# Replacements in a nanobody directed at a Marinimicrobia deaminase

The starting design was a 112-residue nanobody (VHH), modelled against a deaminase from a Marinimicrobia bacterium. Its three binding loops, CDR1 to CDR3, lay across a strand, a helix and neighbouring loops near the end of the target sequence, which may represent a single domain.

Target: MTEKRNRVSWSEYFMNIAREVATRSTCDRKSVGAVIVRGKTILSTGYNGSIKGVEHCDDVGHEMENDHCVRTIHAEANAIVQAAKHGIRIEESEIYVTASPCYNCFKMIANSGINKIYFGEFYRDENVIELAKLLDIGLTDLSK

Starting nanobody: EVQLVESGGGLVQAGGSLRLSCVASGIDIERVLMAWYRQPPGNERDWVATIFPDVIRYADSVKGRFTVSRDNAKNTLYLQMNSLEPEDTATYYCWDQPDKIWGQGTLVTVSS

Predicted structure:
């Protein structure tokens, strides 16, 4: 009798990598990581943090708007910007984010041509749900 | 491979009720945006309701009469249709948004 080995699913695999990316976050309120994938290839990563060369929120305090620190760049945005910096095409790709994107990050994801979003912690935003439906951008909640 | 199979359609008199089922395989419906659509004879598909994950939205034409629910253990999406009207006559489809998969549909006919 042969026991089948339990390999994590691809979606769990990439989400676990996003969680590891989050460990480098420079914001102590919430650590978020993002991984952009096409097929089974990682194209880019990002974590939320201060603009390069600017003091971290831990050193100077948070600037808050709608319960979010606005001094930092979100993980999703950093992943997209890193791809742009290195000339990596991210159209028709997927993004794994440890927390569901806010409305602003969702808009950047949509305009970058990313067409699937996997998230590991639900942050309810009904506008994102409706817009994802309208724009045919897949939503998958991996916390379940 | 993702497959969606609708059932529960049939002929019912106005004012009656029906419960539609959508059994899914190859995907965990608790994790994805799922929806019900309907296509009246000779017309385009119209949105009926969306569920993701616990946020449920209804089209104005069915609000208060239709209820969406899930049985996660059976991986089944339901549409409870009450106070049916002849205008509800249509083929009803469930939809898996991220995979862009439709079921084959189940016909509901509401007679006067």
């Amino acid at each position: 009798m042969t026991e089948k080995r339990n390999r994590v699913s691809w979606s769990e695999y990439f989400m676990n990598i996003a969680r590891e990316v989050a460990t480098r976050s420079t914001c102590d309120r919430k650590s978020v990581g993002a991984v952009i994938v096409r097929g089974k290839t990682i194209l880019s990563t990002g974590y939320n943090g201060s603009i390069k060369g600017v003091e971290h929120c831990d050193d100077v305090g948070h600037e808050m708007e709608n319960d979010h620190c606005v001094r930092t760049i979100h993980a999703e945005a950093n992943a997209i910007v890193q791809a742009a910096k290195h000339g990596i095409r991210i159209e028709e790709s997927e993004i794994y984010v440890t927390a569901s994107p806010c409305y602003n990050c969702f808009k950047m994801i949509a305009n970058s041509g990313i067409n699937k979003i996997y998230f590991g912690e639900f942050y309810r935003d009904e506008n994102v749900i409706e817009l994802a439906k309208l724009l045919d951008i897949g939503l998958t909640d991996l916390s379940k | 491979e993702v497959q969606l199979v609708e059932s529960g359609g049939g002929l019912v008199q106005a004012g009656g009720s029906l419960r539609l089922s959508c059994v899914a395989s190859g995907i965990d419906i608790e994790r994805v945006l799922m929806a019900w659509y309907r296509q009246p004879p000779g017309n385009e598909r119209d949105w009926v309701a969306t569920i993701f994950p616990d946020v449920i939205r209804y089209a104005d034409s069915v609000k208060g009469r239709f209820t969406v629910s899930r049985d996660n253990a059976k991986n089944t999406l339901y549409l409870q249709m009450n106070s049916l009207e002849p205008e509800d006559t249509a083929t009803y489809y469930c939809w898996d948004q991220p995979d862009k998969i439709w079921g084959q549909g189940t016909l509901v006919t509401v007679s006067s």

Numbering is sequential along each chain and follows no antibody scheme. Binder R31 in CDR1 paired its backbone with that of target D141, CDR2 spanned target F119, F122 and the helix around I129, and CDR3 met target D136 to L139. All structures and effects here are computational, with each verdict resting on a prediction of the interface and none on an experiment.

(1) The CDR2 replacement F52S was predicted to be severely damaging. The binder's phenyl ring had rested against target F119, I129, L139 and D141, a mostly nonpolar patch. The candidate could not be placed reliably, so its contacts are unknown, but a small polar serine probably left that patch uncovered.

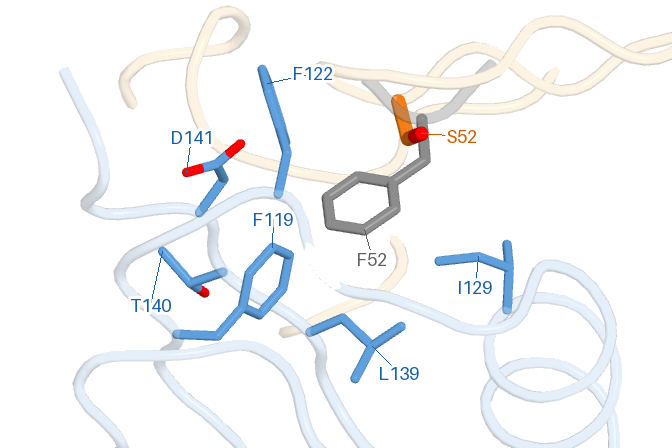
F52S, with the old side chain in gray, the new one in orange, and target residues including F119, I129 and L139 in blue. In every panel, a dashed line is a polar contact in that particular model; the text counts only contacts that most of the models share.

(2) V32F, in CDR1, was also predicted to do severe damage. The valine had only grazed target L139 and T140, and no dependable arrangement emerged with phenylalanine. There may have been too little room for a ring beside the target strand.

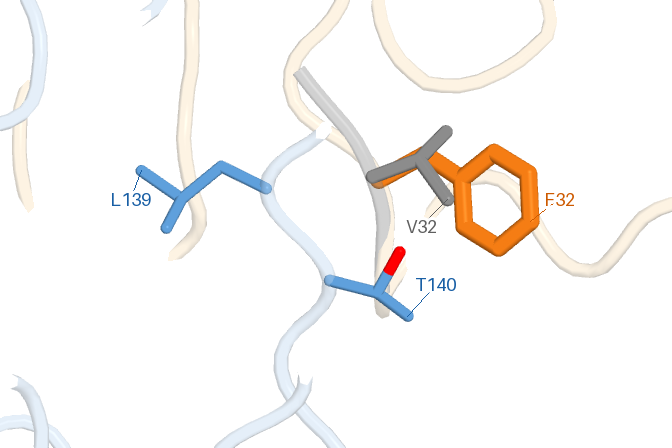
V32F beside target L139 and T140.

(3) P53K, in CDR2, was predicted to be advantageous, and this candidate became the running best. Proline had touched target F122 and K144, whereas lysine lay against F122 and formed a salt bridge with target D141. Binder R31 moved its hydrogen bonding from the backbone of target K144 to those of D141 and S143, and several packing contacts shifted. The new charge pair plausibly helped, though these rearrangements may have contributed.

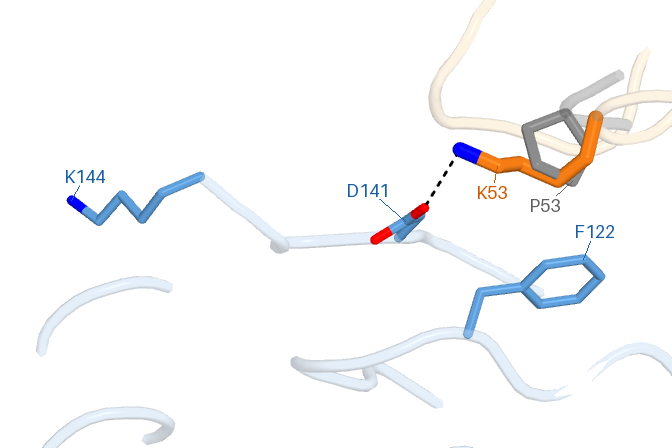
P53K with target F122, D141 and K144.

(4) The prediction for K100H, in CDR3, was that it would be tolerated, with no clear change, and it was not kept. Histidine exchanged the salt bridge to target D136 for a hydrogen bond and packing with the same residue, which apparently served about as well.

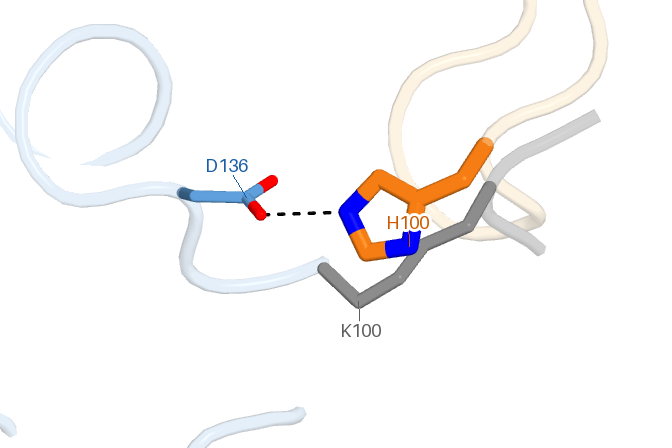
K100H next to target D136.

(5) P98V and D99N, made together in CDR3, were predicted to be advantageous, and both joined P53K in the running best. Proline had touched only target G138; valine also reached L139 and made a backbone hydrogen bond to target K116. Binder Q97 and K100 gained contacts around target D136, while binder position 99 had no stable contact before or after. Valine offers the more visible explanation, but neither replacement was tested alone, so the credit cannot be assigned.

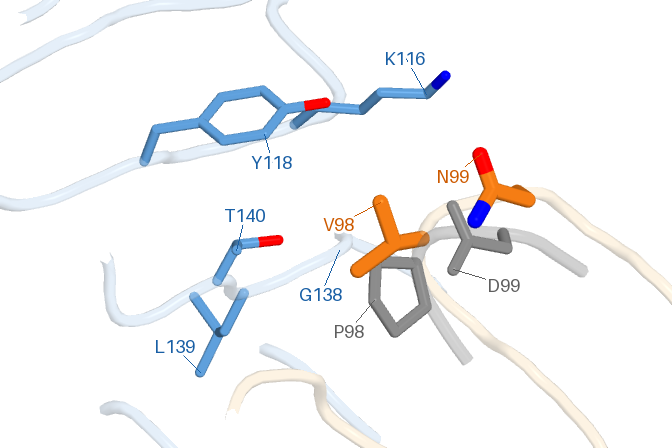
P98V and D99N, with target residues including K116, G138 and L139.

(6) V32I was predicted to be tolerated but brought no gain, so valine stayed. Both side chains lay against target T140. The position seemed to have room for one more carbon, though not for the earlier aromatic ring.

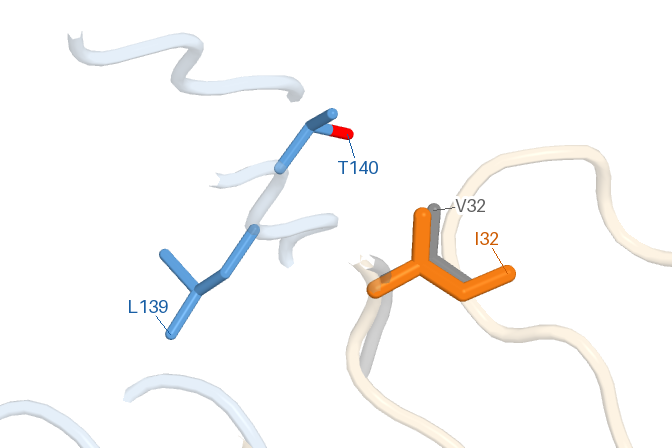
V32I alongside target L139 and T140.

(7) For F52Y, the predicted effect was severely damaging. In the running best, the ring sat among target F119, F122, I129, L139 and T140, but the tyrosine candidate had no trustworthy placement. Tyrosine adds only a hydroxyl, which suggests a site too tight or too nonpolar to accept one.

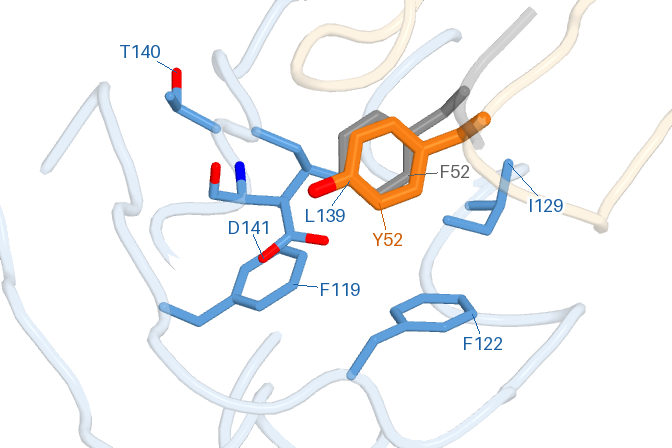
F52Y among target F119, F122, I129, L139 and T140.

(8) Shortening a CDR1 side chain with L33V was predicted to be damaging. Valine kept the backbone pairing and packing with target L139 and also touched G138. Elsewhere, binder W95 gained a hydrogen bond to target D136, and binder V98 lost its bond to target K116. These mixed changes do not clearly explain the result.

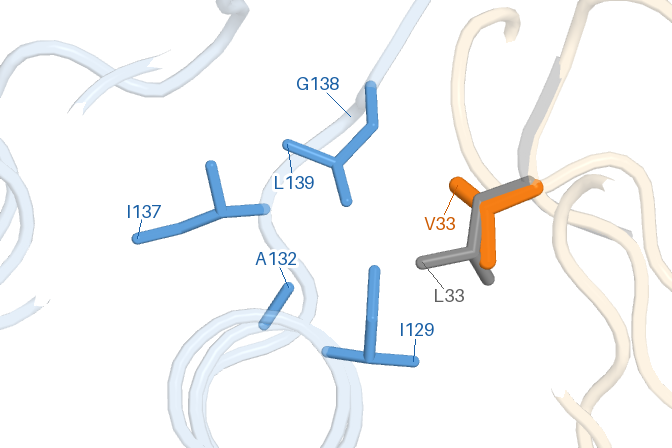
L33V with target I129, A132 and I137 to L139.

(9) K100N was predicted to be damaging. Lysine had held target D136 through a salt bridge and a hydrogen bond to its backbone, while asparagine made no lasting contact. Binder L33 also lost its pairing and packing with target L139. Since histidine had been tolerated, failure to reach D136 seems a likelier cause than loss of charge alone.

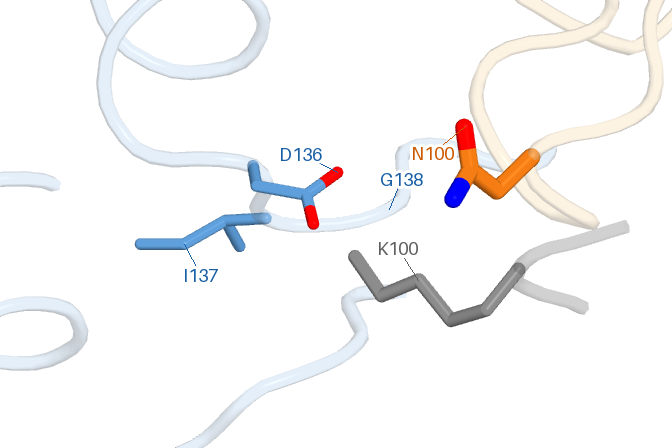
K100N near target D136, I137 and G138.

(10) Removing the side chain through F52G was predicted to be highly damaging. The candidate's position on the target was uncertain, but glycine has nothing with which to replace the ring's contacts. Together with the serine and tyrosine results, this pointed to a need for a large, closely fitted nonpolar group.

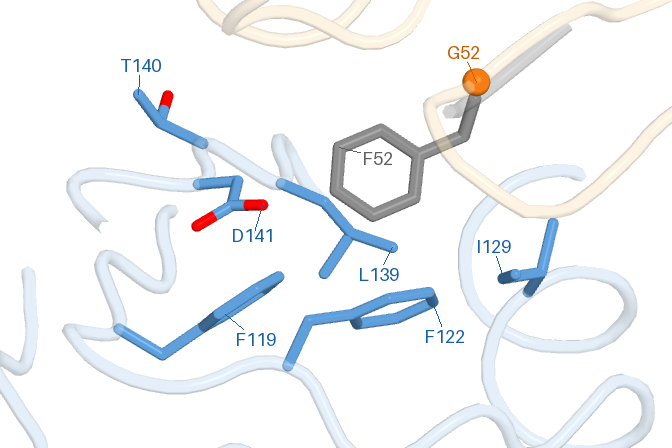
F52G laid onto the earlier design's pose, with target residues including F119, F122, I129 and L139.

(11) The pair K53A and V98T was predicted to be tolerated, with little net change, and was not carried forward. Alanine still touched target F122 but gave up the D141 salt bridge, and CDR1 returned to target K144. Threonine kept the bond to target K116, touched Y118, and hydrogen-bonded to T140 and the L139 backbone. A gain at one position may have offset a loss at the other, or both may have been neutral.

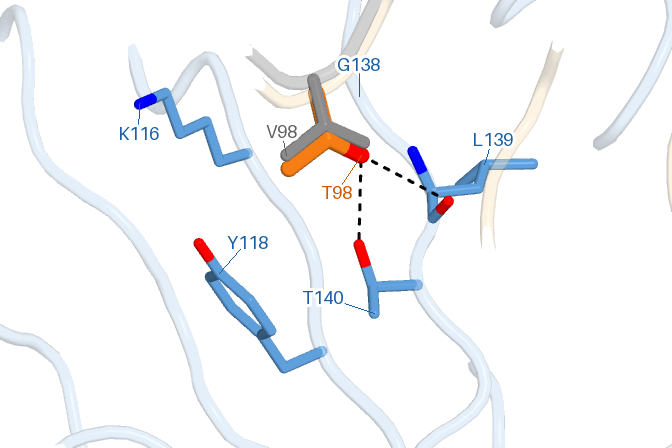
V98T with target K116, Y118 and G138 to T140.

(12) V98I was predicted to be severely damaging. Isoleucine retained the backbone bond to target K116 and the contact with G138, but lay against K116 and Y118 in place of L139. Threonine had also reached Y118 in a tolerated candidate, so extra bulk is the more plausible problem, although the contacts hardly account for so large an effect.

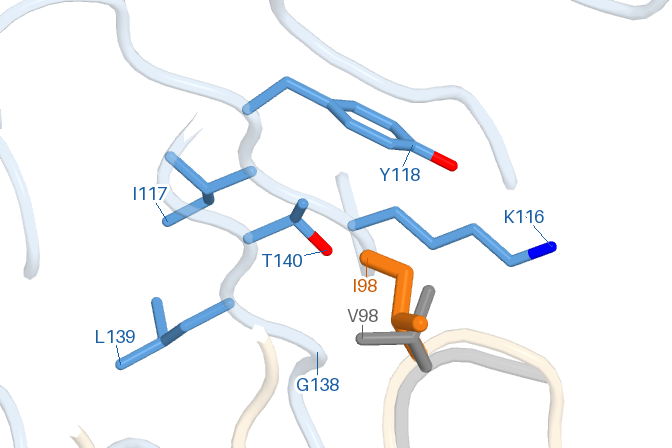
V98I with target K116 to Y118 and G138 to T140.

(13) In CDR2, D54Q came out as damaging in the prediction. Aspartate had by now formed a salt bridge with target R124, whereas glutamine only brushed F122 and R124. A neutral amide presumably could not replace the attraction between opposite charges.

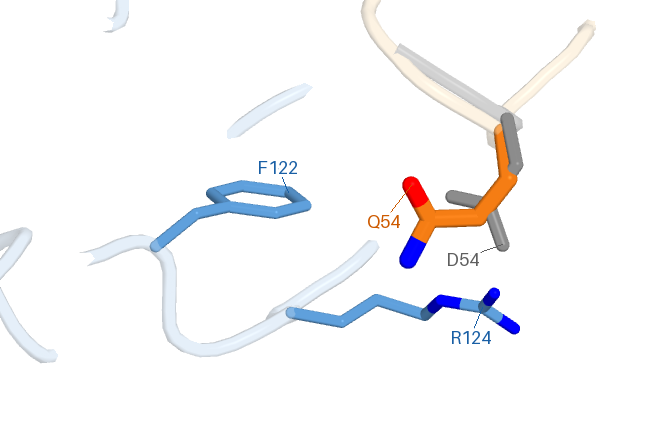
D54Q beside target F122 and R124.

(14) V55I was predicted to be tolerated without benefit, leaving the running best unchanged. Isoleucine kept valine's contacts with target R124, E126 and I129 and added F122. Binder F52 and K53 already touched that ring, which may be why further packing added little.

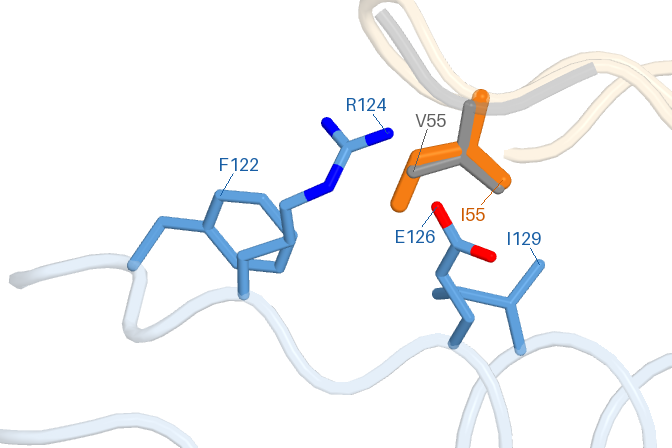
V55I with target F122, R124, E126 and I129.

(15) A damaging effect was predicted for W95N in CDR3. Tryptophan had made only slight contact with target D136, and asparagine made no persistent contact, so the interface explains little. The large ring may instead have supported the shape of the binder's own loops.

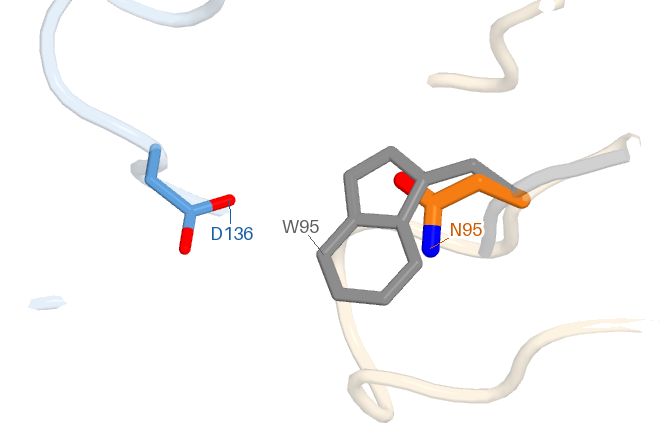
W95N and target D136.

(16) R57L, in CDR2, was predicted to be advantageous and entered the running best. Arginine had formed salt bridges with target E126 and E130 on the helix; leucine rested against I129 and E130. Exposed salt bridges often contribute little because water competes for the charges, so extending the nonpolar contact at I129 may have been worth more.

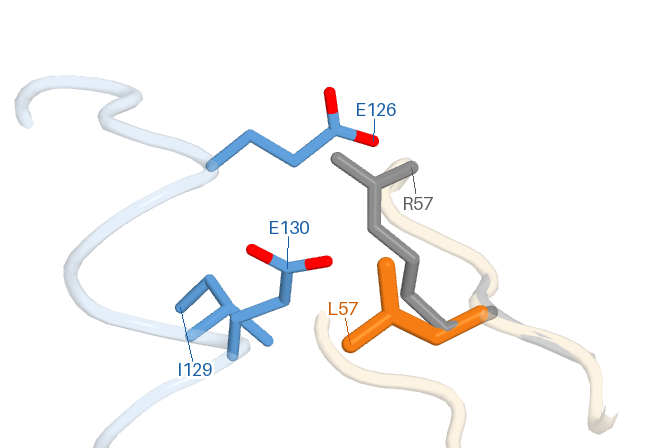
R57L with target E126, I129 and E130.

The best design overall was candidate 16, carrying P53K, R57L, P98V and D99N. It was predicted to be far better than the starting design, and its interface was modelled with confidence.

Final nanobody: EVQLVESGGGLVQAGGSLRLSCVASGIDIERVLMAWYRQPPGNERDWVATIFKDVILYADSVKGRFTVSRDNAKNTLYLQMNSLEPEDTATYYCWDQVNKIWGQGTLVTVSS

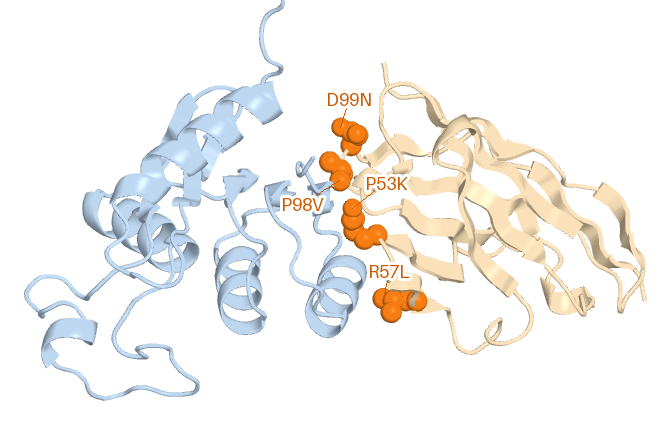
The final complex, with the target in pale blue, the binder in pale orange and side chains that differ from the start as orange spheres.

For this target, the predictions favor phenylalanine at binder position 52, seated among target F119, F122, I129 and L139, with aliphatic side chains nearby: valine or isoleucine at 55 and leucine at 57. In the final model, binder R31 and L33 paired their backbones with target D141 and L139, and binder Q97 bonded to the backbones of target A132 and I137, although R31 and Q97 were never varied. Around this core, the predictions favor aspartate at binder 54 for target R124, lysine over proline at binder 53 for target D141, and lysine or histidine at binder 100 for target D136. They also favor a binder with valine or isoleucine at 32, leucine at 33, tryptophan at 95, and valine at 98 together with asparagine at 99.

The predictions argue most strongly against shrinking or hydroxylating binder F52, or adding bulk with phenylalanine at 32 or isoleucine at 98. They also disfavor valine at 33, glutamine at 54, and asparagine at 95 or 100.